Edits to a minibinder against ATP phosphoribosyltransferase

The target was ATP phosphoribosyltransferase from Lacticaseibacillus paracasei.

Target sequence: MTLTIALTKGRTETQVLPLLAAAGIHCEAIQAKSRRLIFADDPSFHFILVKAPEVLTYLNHGTVDIGIVGSDILAEQGHRQFDMLDLNTGRCRFILASTADFDPKQTKRKLIATKYPHIAQQYFQKQGEDVEIIKIEGSVELAPLTGMADAIVDITETGTTLRENHLKVFAELASVSTHLVVNRLALKQKRTEIYQLIQSLQKVRPQEASL

Starting binder sequence: SALDIAERLVEEFPDNAYGHKARYDLKLDLEGEDDEEIEEVLNELEFVSFKPTEEFFELMWEYLDAVDQ

Modelled complex:
Amino acid sequence: MTLTIALTKGRTETQVLPLLAAAGIHCEAIQAKSRRLIFADDPSFHFILVKAPEVLTYLNHGTVDIGIVGSDILAEQGHRQFDMLDLNTGRCRFILASTADFDPKQTKRKLIATKYPHIAQQYFQKQGEDVEIIKIEGSVELAPLTGMADAIVDITETGTTLRENHLKVFAELASVSTHLVVNRLALKQKRTEIYQLIQSLQKVRPQEASL
Amino acid sequence: SALDIAERLVEEFPDNAYGHKARYDLKLDLEGEDDEEIEEVLNELEFVSFKPTEEFFELMWEYLDAVDQ
């Protein structure tokens, strides 16, 4: 049976396509930088290229069998499907950051700017702290610089943008990577195809580094 | 039973969120037990790297077959 895969566009696509090719999937049309969004070149695997927030939409509605998306999206949106494999690509970290004069022990209720209000709320609830969260869709780094917020919760890979804007990391909340998530119905109906794909990807994915 | 298999998923693969959710759904549906901590458990597990083994797949498929009758 054919597996239909929602693949996150952009950096995720670029990092994951070599793994799919190494697993034996014909990815040449997808790799050939076109404006196409739907690919049926491999007889066993069809692809749609979507934005990260949309992957779970297609997966939950059953339009696709598999979603390939960052674990930041999985944790923020919540999902009812099977998170089956960490591809170990796209490694980033969730952080709490602000200017150097931020006092994490301040008695005033903190105002936190983030693109990830659910993740931020869970972190502070676990710390036992009541905070106010402002969802920002754009560059959250401006919030502490302009006084809009006391701190931010965001993802970062190297911290370079934070340092260039004179922001410091005050906590690391979690690690983020690209995951393979499977639709519940597809896992029942296409179990052999899904098992074989996951086993092939486990053999070719980046291994957890010793460092 | 499906609940017995879900308990085995949690016991044998505690780092995978699905066993916890499967057990929660079955206990709610069959016994009326609503575990107030389930969302916190599931959220924490979203950040844990899971390494699926053949044993996990076999047990998960056993669970899926049990809930479908």

All structures and effects on binding here are computed predictions, and none was measured.

The first step was N43E, in the binder's third helix, where Asn43 hydrogen-bonded to the target's His118 and Gln122 and lay against the latter. The predicted verdict was essentially unchanged binding, so the starting design remained the incumbent. The binder adopted a different pose, with Glu43 only grazing target Arg80. Because the pose had moved, the tie said little about what the original hydrogen bonds were worth.

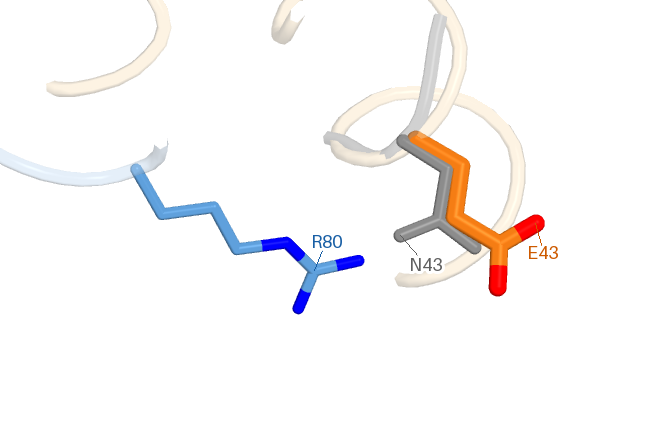
N43E near target Arg80, with the old binder laid onto the new pose; the old side chain is gray, the new one orange and target residues blue. These views use one predicted model apiece and draw its polar contacts as dashes; the text counts only contacts that most of the models share.

Next came E44W, one position along the helix, replacing a glutamate that formed a salt bridge with target Lys126. By the prediction, it probably impaired binding, and it was dropped. The binder could no longer be placed with confidence. Trading a charge pair for a bulky, neutral ring may have removed a restraint on this helix.

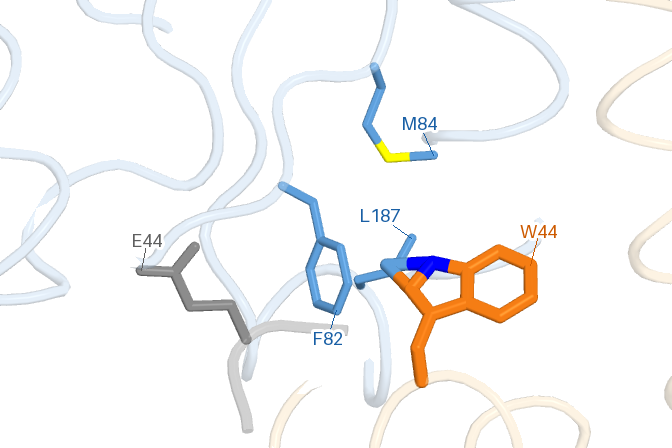
E44W with target Phe82, Met84 and Leu187, the old binder laid onto the new pose.

The third step combined E39N and L64W. Binder Glu39, in the third helix, only brushed target His118, while Leu64, in the fourth, rested against the target's Leu187 and Lys188. The double mutant was classed as affinity-reducing in the prediction, and the incumbent stood. No reliable pose emerged. I would suspect that tryptophan was too large for the leucine's place, but neither edit was tested alone.

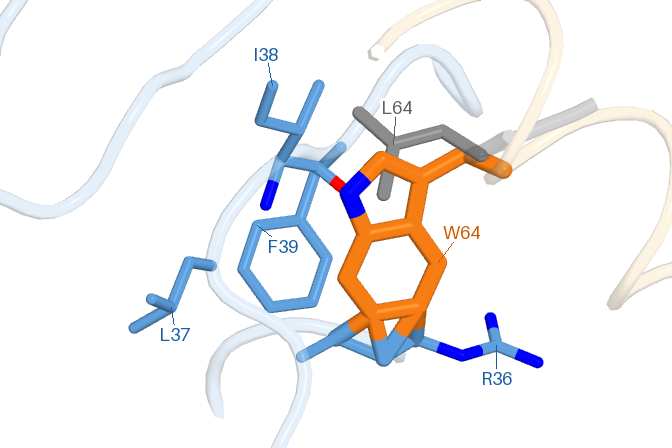
L64W with target Arg36, Leu37, Ile38 and Phe39, the old binder laid onto the new pose.

K51H changed the loop between the binder's third and fourth helices, where Lys51 made glancing contact with target Arg205. It rendered the binder neither more nor less potent in predicted binding and was not kept. His51 hydrogen-bonded to Arg205. Elsewhere, binder Lys21 and Glu39 gained contact with target Arg80, while binder Asn43 lost its bond to target His118. These and other shifts may have roughly cancelled.

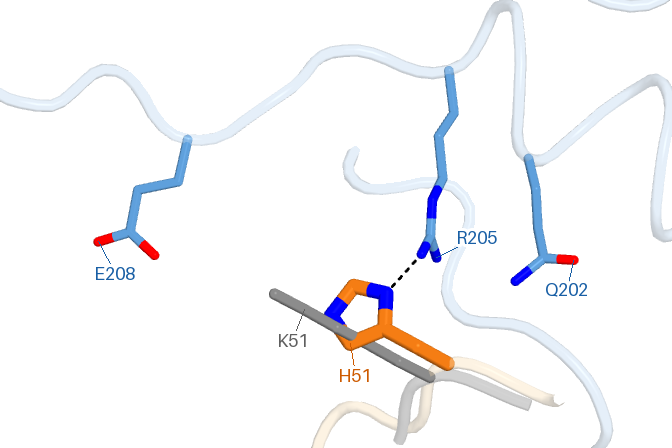
K51H with target Gln202, Arg205 and Glu208.

The fifth step paired K51E, at that same lysine beside Arg205, with E54N in the fourth helix, where Glu54 scarcely reached target Tyr195. After these edits, the predicted affinity was far higher, and the double mutant became the incumbent. Glu51 formed a salt bridge with target Arg205 and a hydrogen bond to target Gln202, while Asn54 lay against Tyr195 and hydrogen-bonded to it. Farther away, binder Ala17 settled against the target's Arg80 and Gln81, and binder Ser49 lost its bond to target Asp86. Replacing a positive charge with a negative one beside an arginine is an appealing explanation, though the credit belongs to the pair.

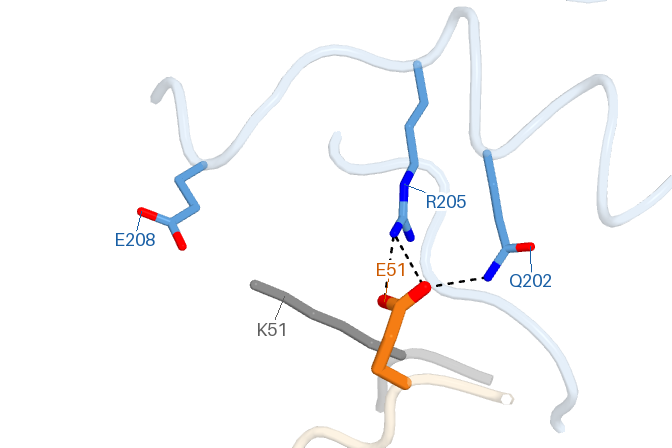
K51E with target Gln202, Arg205 and Glu208.

S49M and D65E were then made together. Ser49, in the binder's loop, now had no consistent partner, and Asp65, in the fourth helix, formed a salt bridge with target Arg191. Where these edits were made, the computed affinity fell steeply, and both were discarded. The binder's position became uncertain. Methionine may have crowded the loop, or the longer glutamate may have spoiled the bridge's geometry despite keeping its charge.

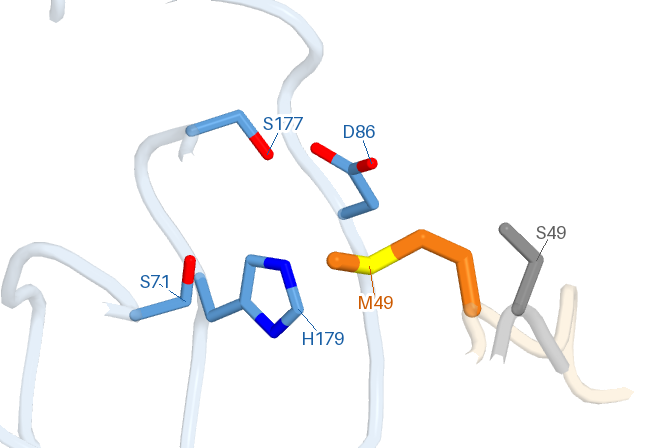
S49M with target Ser71, Asp86, Ser177 and His179.

The seventh step brought N16R and A17L. Asn16, in a binder loop, lightly touched target Asp83, and Ala17, in the second helix, sat against the target's Arg80 and Gln81. The predicted verdict was greatly reduced binding, so the incumbent stayed. Arg16 found no lasting partner, and Leu17 kept only the Arg80 contact. Binder Tyr18 gained hydrogen bonds to the target's backbone, but binder Phe47 came away from target Phe94 and binder Asn43 lost its bond to target His118. The larger side chains may have nudged the binder out of its seat.

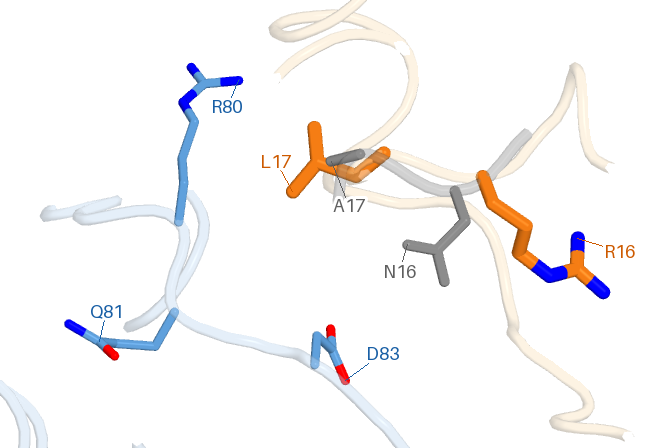
N16R and A17L with target Arg80, Gln81 and Asp83.

P52L replaced the loop proline that leaned on target Leu85 and hydrogen-bonded through its backbone to target Gln202. The prediction was that it probably impaired binding severely, and it was rejected. There was no trustworthy pose to inspect. Proline restricts the backbone, so a plausible reading is that it held the loop in a shape that leucine, although hydrophobic too, could not maintain.

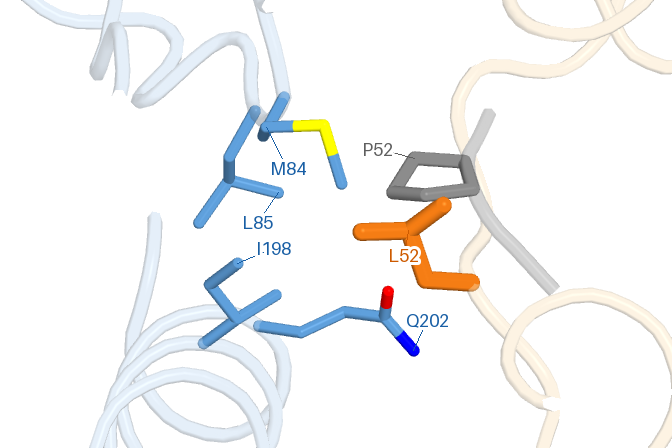
P52L with target Met84, Leu85, Ile198 and Gln202.

The ninth step was W61L, in the fourth helix, where Trp61 lay against the target's Arg191 and Tyr195. The prediction classed this mutant as strongly affinity-reducing, and the tryptophan stayed. The binder had no well-defined placement. Leucine offers neither a broad aromatic face nor a polar group, which may have left it poorly matched to an arginine and a tyrosine.

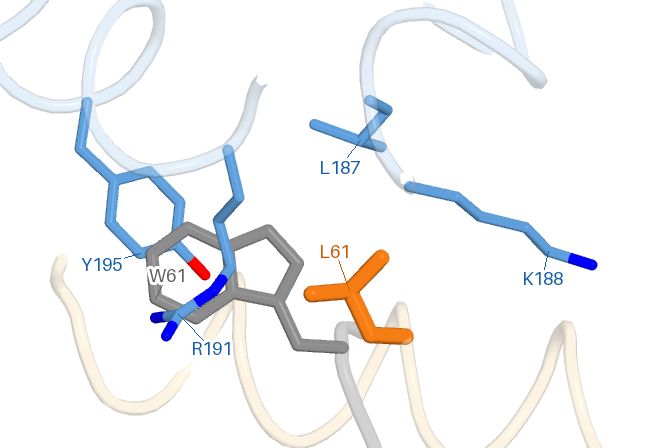
W61L with target Leu187, Lys188, Arg191 and Tyr195.

L45E and M60F followed as a pair. Leu45, in the third helix, made a backbone hydrogen bond to target Arg80, and Met60, in the fourth, nestled against the target's Met84 and Leu187. The edits rendered the binder far less potent in modelled binding and were not carried forward. The resulting complex was too uncertain to interpret. A rigid ring might not fit where flexible methionine did, or the new charge might have unsettled the third helix.

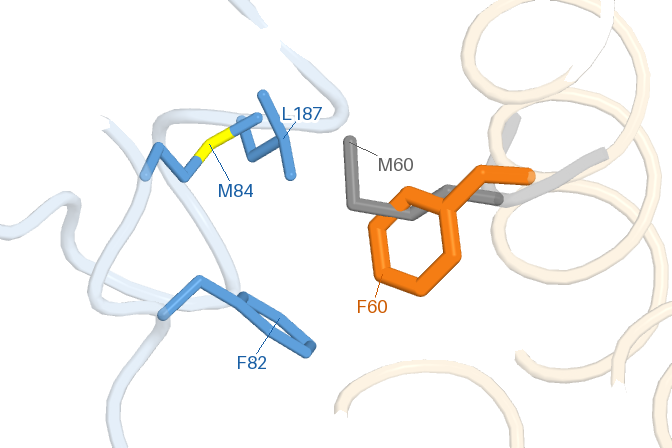
M60F with target Phe82, Met84 and Leu187.

The eleventh step, W61D, returned to the tryptophan lying against target Arg191 and Tyr195. After this edit, the expected affinity was far lower, and the incumbent was retained. Again no dependable pose was found. Aspartate can in principle pair with arginine, but in this background that apparently did not make up for losing the large ring.

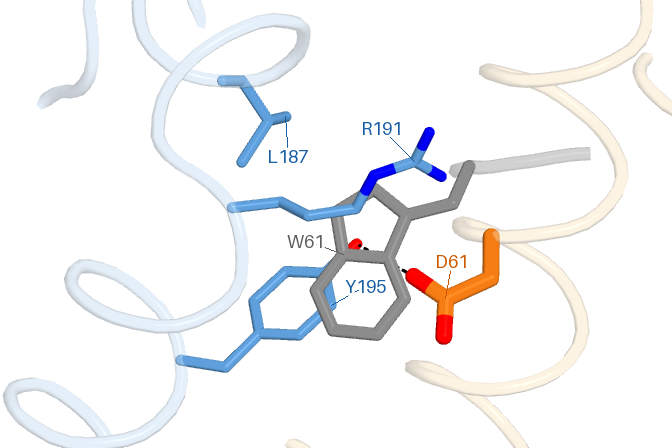
W61D with target Leu187, Arg191 and Tyr195.

E46M altered the third helix, where Glu46 touched target Ala75, hydrogen-bonded to target His118 and bonded through its backbone to target Arg80. Where this edit was made, the predicted affinity climbed, and E46M joined K51E and E54N in the incumbent. Met46 kept the backbone bond and the Ala75 contact, and it fitted against the target's His118, Ile119 and Gln122. This partly nonpolar patch seemed better served by a flexible hydrophobic chain than by a carboxylate, which is costly to take out of water.

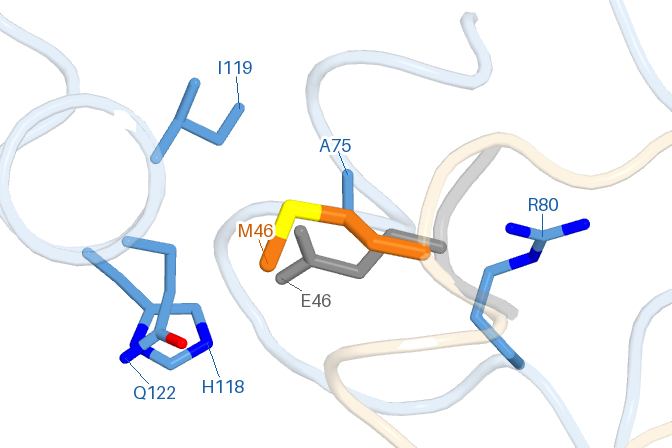
E46M with target Ala75, Arg80, His118, Ile119 and Gln122.

The thirteenth step made N54Y and F56D in the fourth helix. Asn54 touched and hydrogen-bonded to target Tyr195, and Phe56 covered target Met84. The computed verdict was much weaker binding, and neither edit was kept. The binder could not be reliably positioned. Putting a charge against methionine in place of a phenyl ring was probably costly, although the bulkier tyrosine at position 54 could also have contributed.

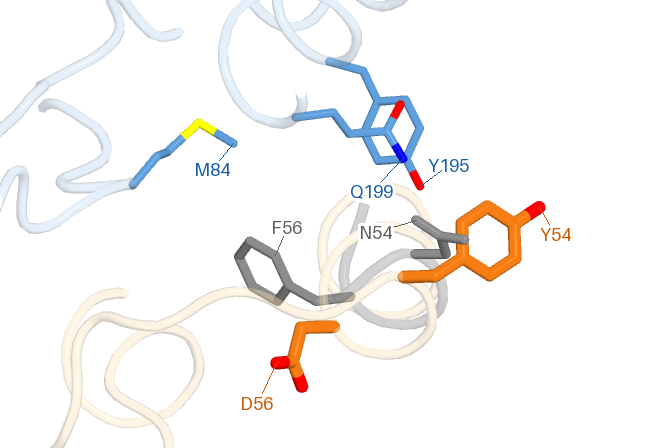
N54Y and F56D with target Met84, Tyr195 and Gln199.

A17W changed only the second-helix alanine that sat against target Arg80 and Gln81. Judging by the prediction, it probably weakened binding a great deal, and the incumbent held. Trp17 spread across the target's His79, Gln81, Phe82 and Asp83, and binder Tyr18 and Ser49 also gained contacts. However, binder Lys21 left target Gln81, and binder Asn43 lost its bond to target His118 and its packing against target Gln122. As with the pair containing A17L, added bulk here seemed to disturb the fit elsewhere.

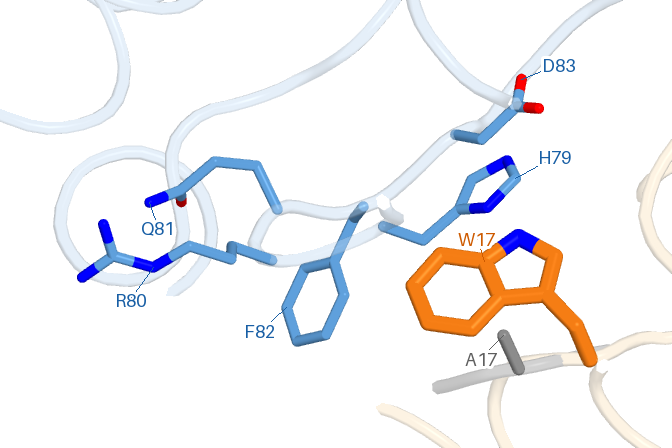
A17W with target His79, Arg80, Gln81, Phe82 and Asp83.

The fifteenth step applied W61D to the incumbent carrying Met46. Here Trp61 rested against target Arg191 and Tyr195 and also hydrogen-bonded to the backbone of target Leu187. The mutant was classed as slightly affinity-enhancing in the prediction and became the incumbent. Asp61 formed a salt bridge with Arg191, and it both touched and hydrogen-bonded to Tyr195. Binder Asn54 switched from Tyr195 to target Gln199, binder Ser49 regained its bond to target Asp86, and binder Tyr18 met target Met84. Only E46M separated this design from the earlier W61D variant, which had fared so badly. Perhaps Met46 steadied the complex enough for polar contacts to stand in for the ring, though the contacts alone did not explain the reversal.

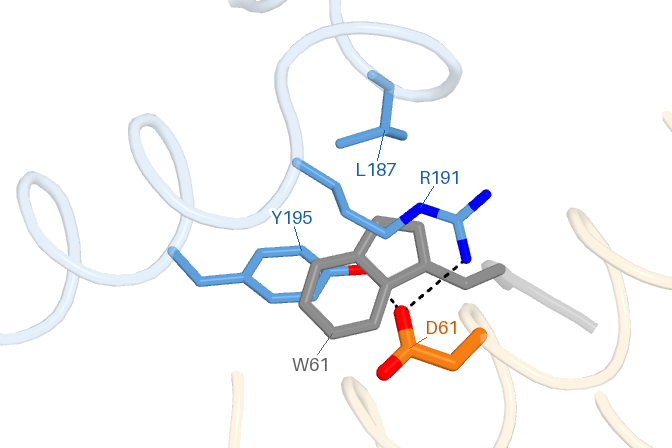
W61D in the Met46 background, with target Leu187, Arg191 and Tyr195.

The best design overall therefore carried E46M, K51E, E54N and W61D. It was predicted to bind far better than the start, with a confidently modelled interface.

Final binder sequence: SALDIAERLVEEFPDNAYGHKARYDLKLDLEGEDDEEIEEVLNELMFVSFEPTNEFFELMDEYLDAVDQ

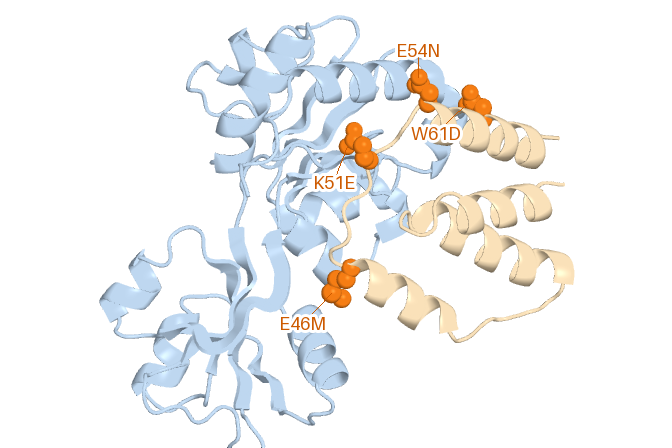
The whole final complex, with the target pale blue, the binder pale orange and the side chains that differ from the start shown as orange spheres.

For this target, the predictions favored hydrophobic contacts from the binder's third helix, its fourth helix and the loop between them. Binder position 46 did better with methionine than glutamate, beside Phe47, which was never edited and lay among the target's Ala75, Phe94, Ile119, Ala174 and Val176. The loop preferred proline to leucine at 52. Along the fourth helix, the best design kept Phe56 on target Met84, Phe57 on target Tyr195 and Ile198, and Met60 and Leu64 on target Leu187.

Around those contacts, the predictions favored acidic binder side chains facing basic target ones: Glu51 with Arg205, Asp65 with Arg191 and Asp68 with Lys188. A small neutral amide at binder position 54 accompanied Glu51 in the largest gain. Position 61 suited tryptophan, with aspartate slightly ahead only once Met46 was present.

The predictions argued against bulk at binder position 17, tryptophan in place of Glu44, and leucine at 61. S49M, F56D, M60F, L64W and D65E deserve caution as well, although each lost only as part of a pair. Above all, an edit needs judging in the design that will carry it, since the same aspartate was predicted to be very harmful in one background and mildly helpful in another.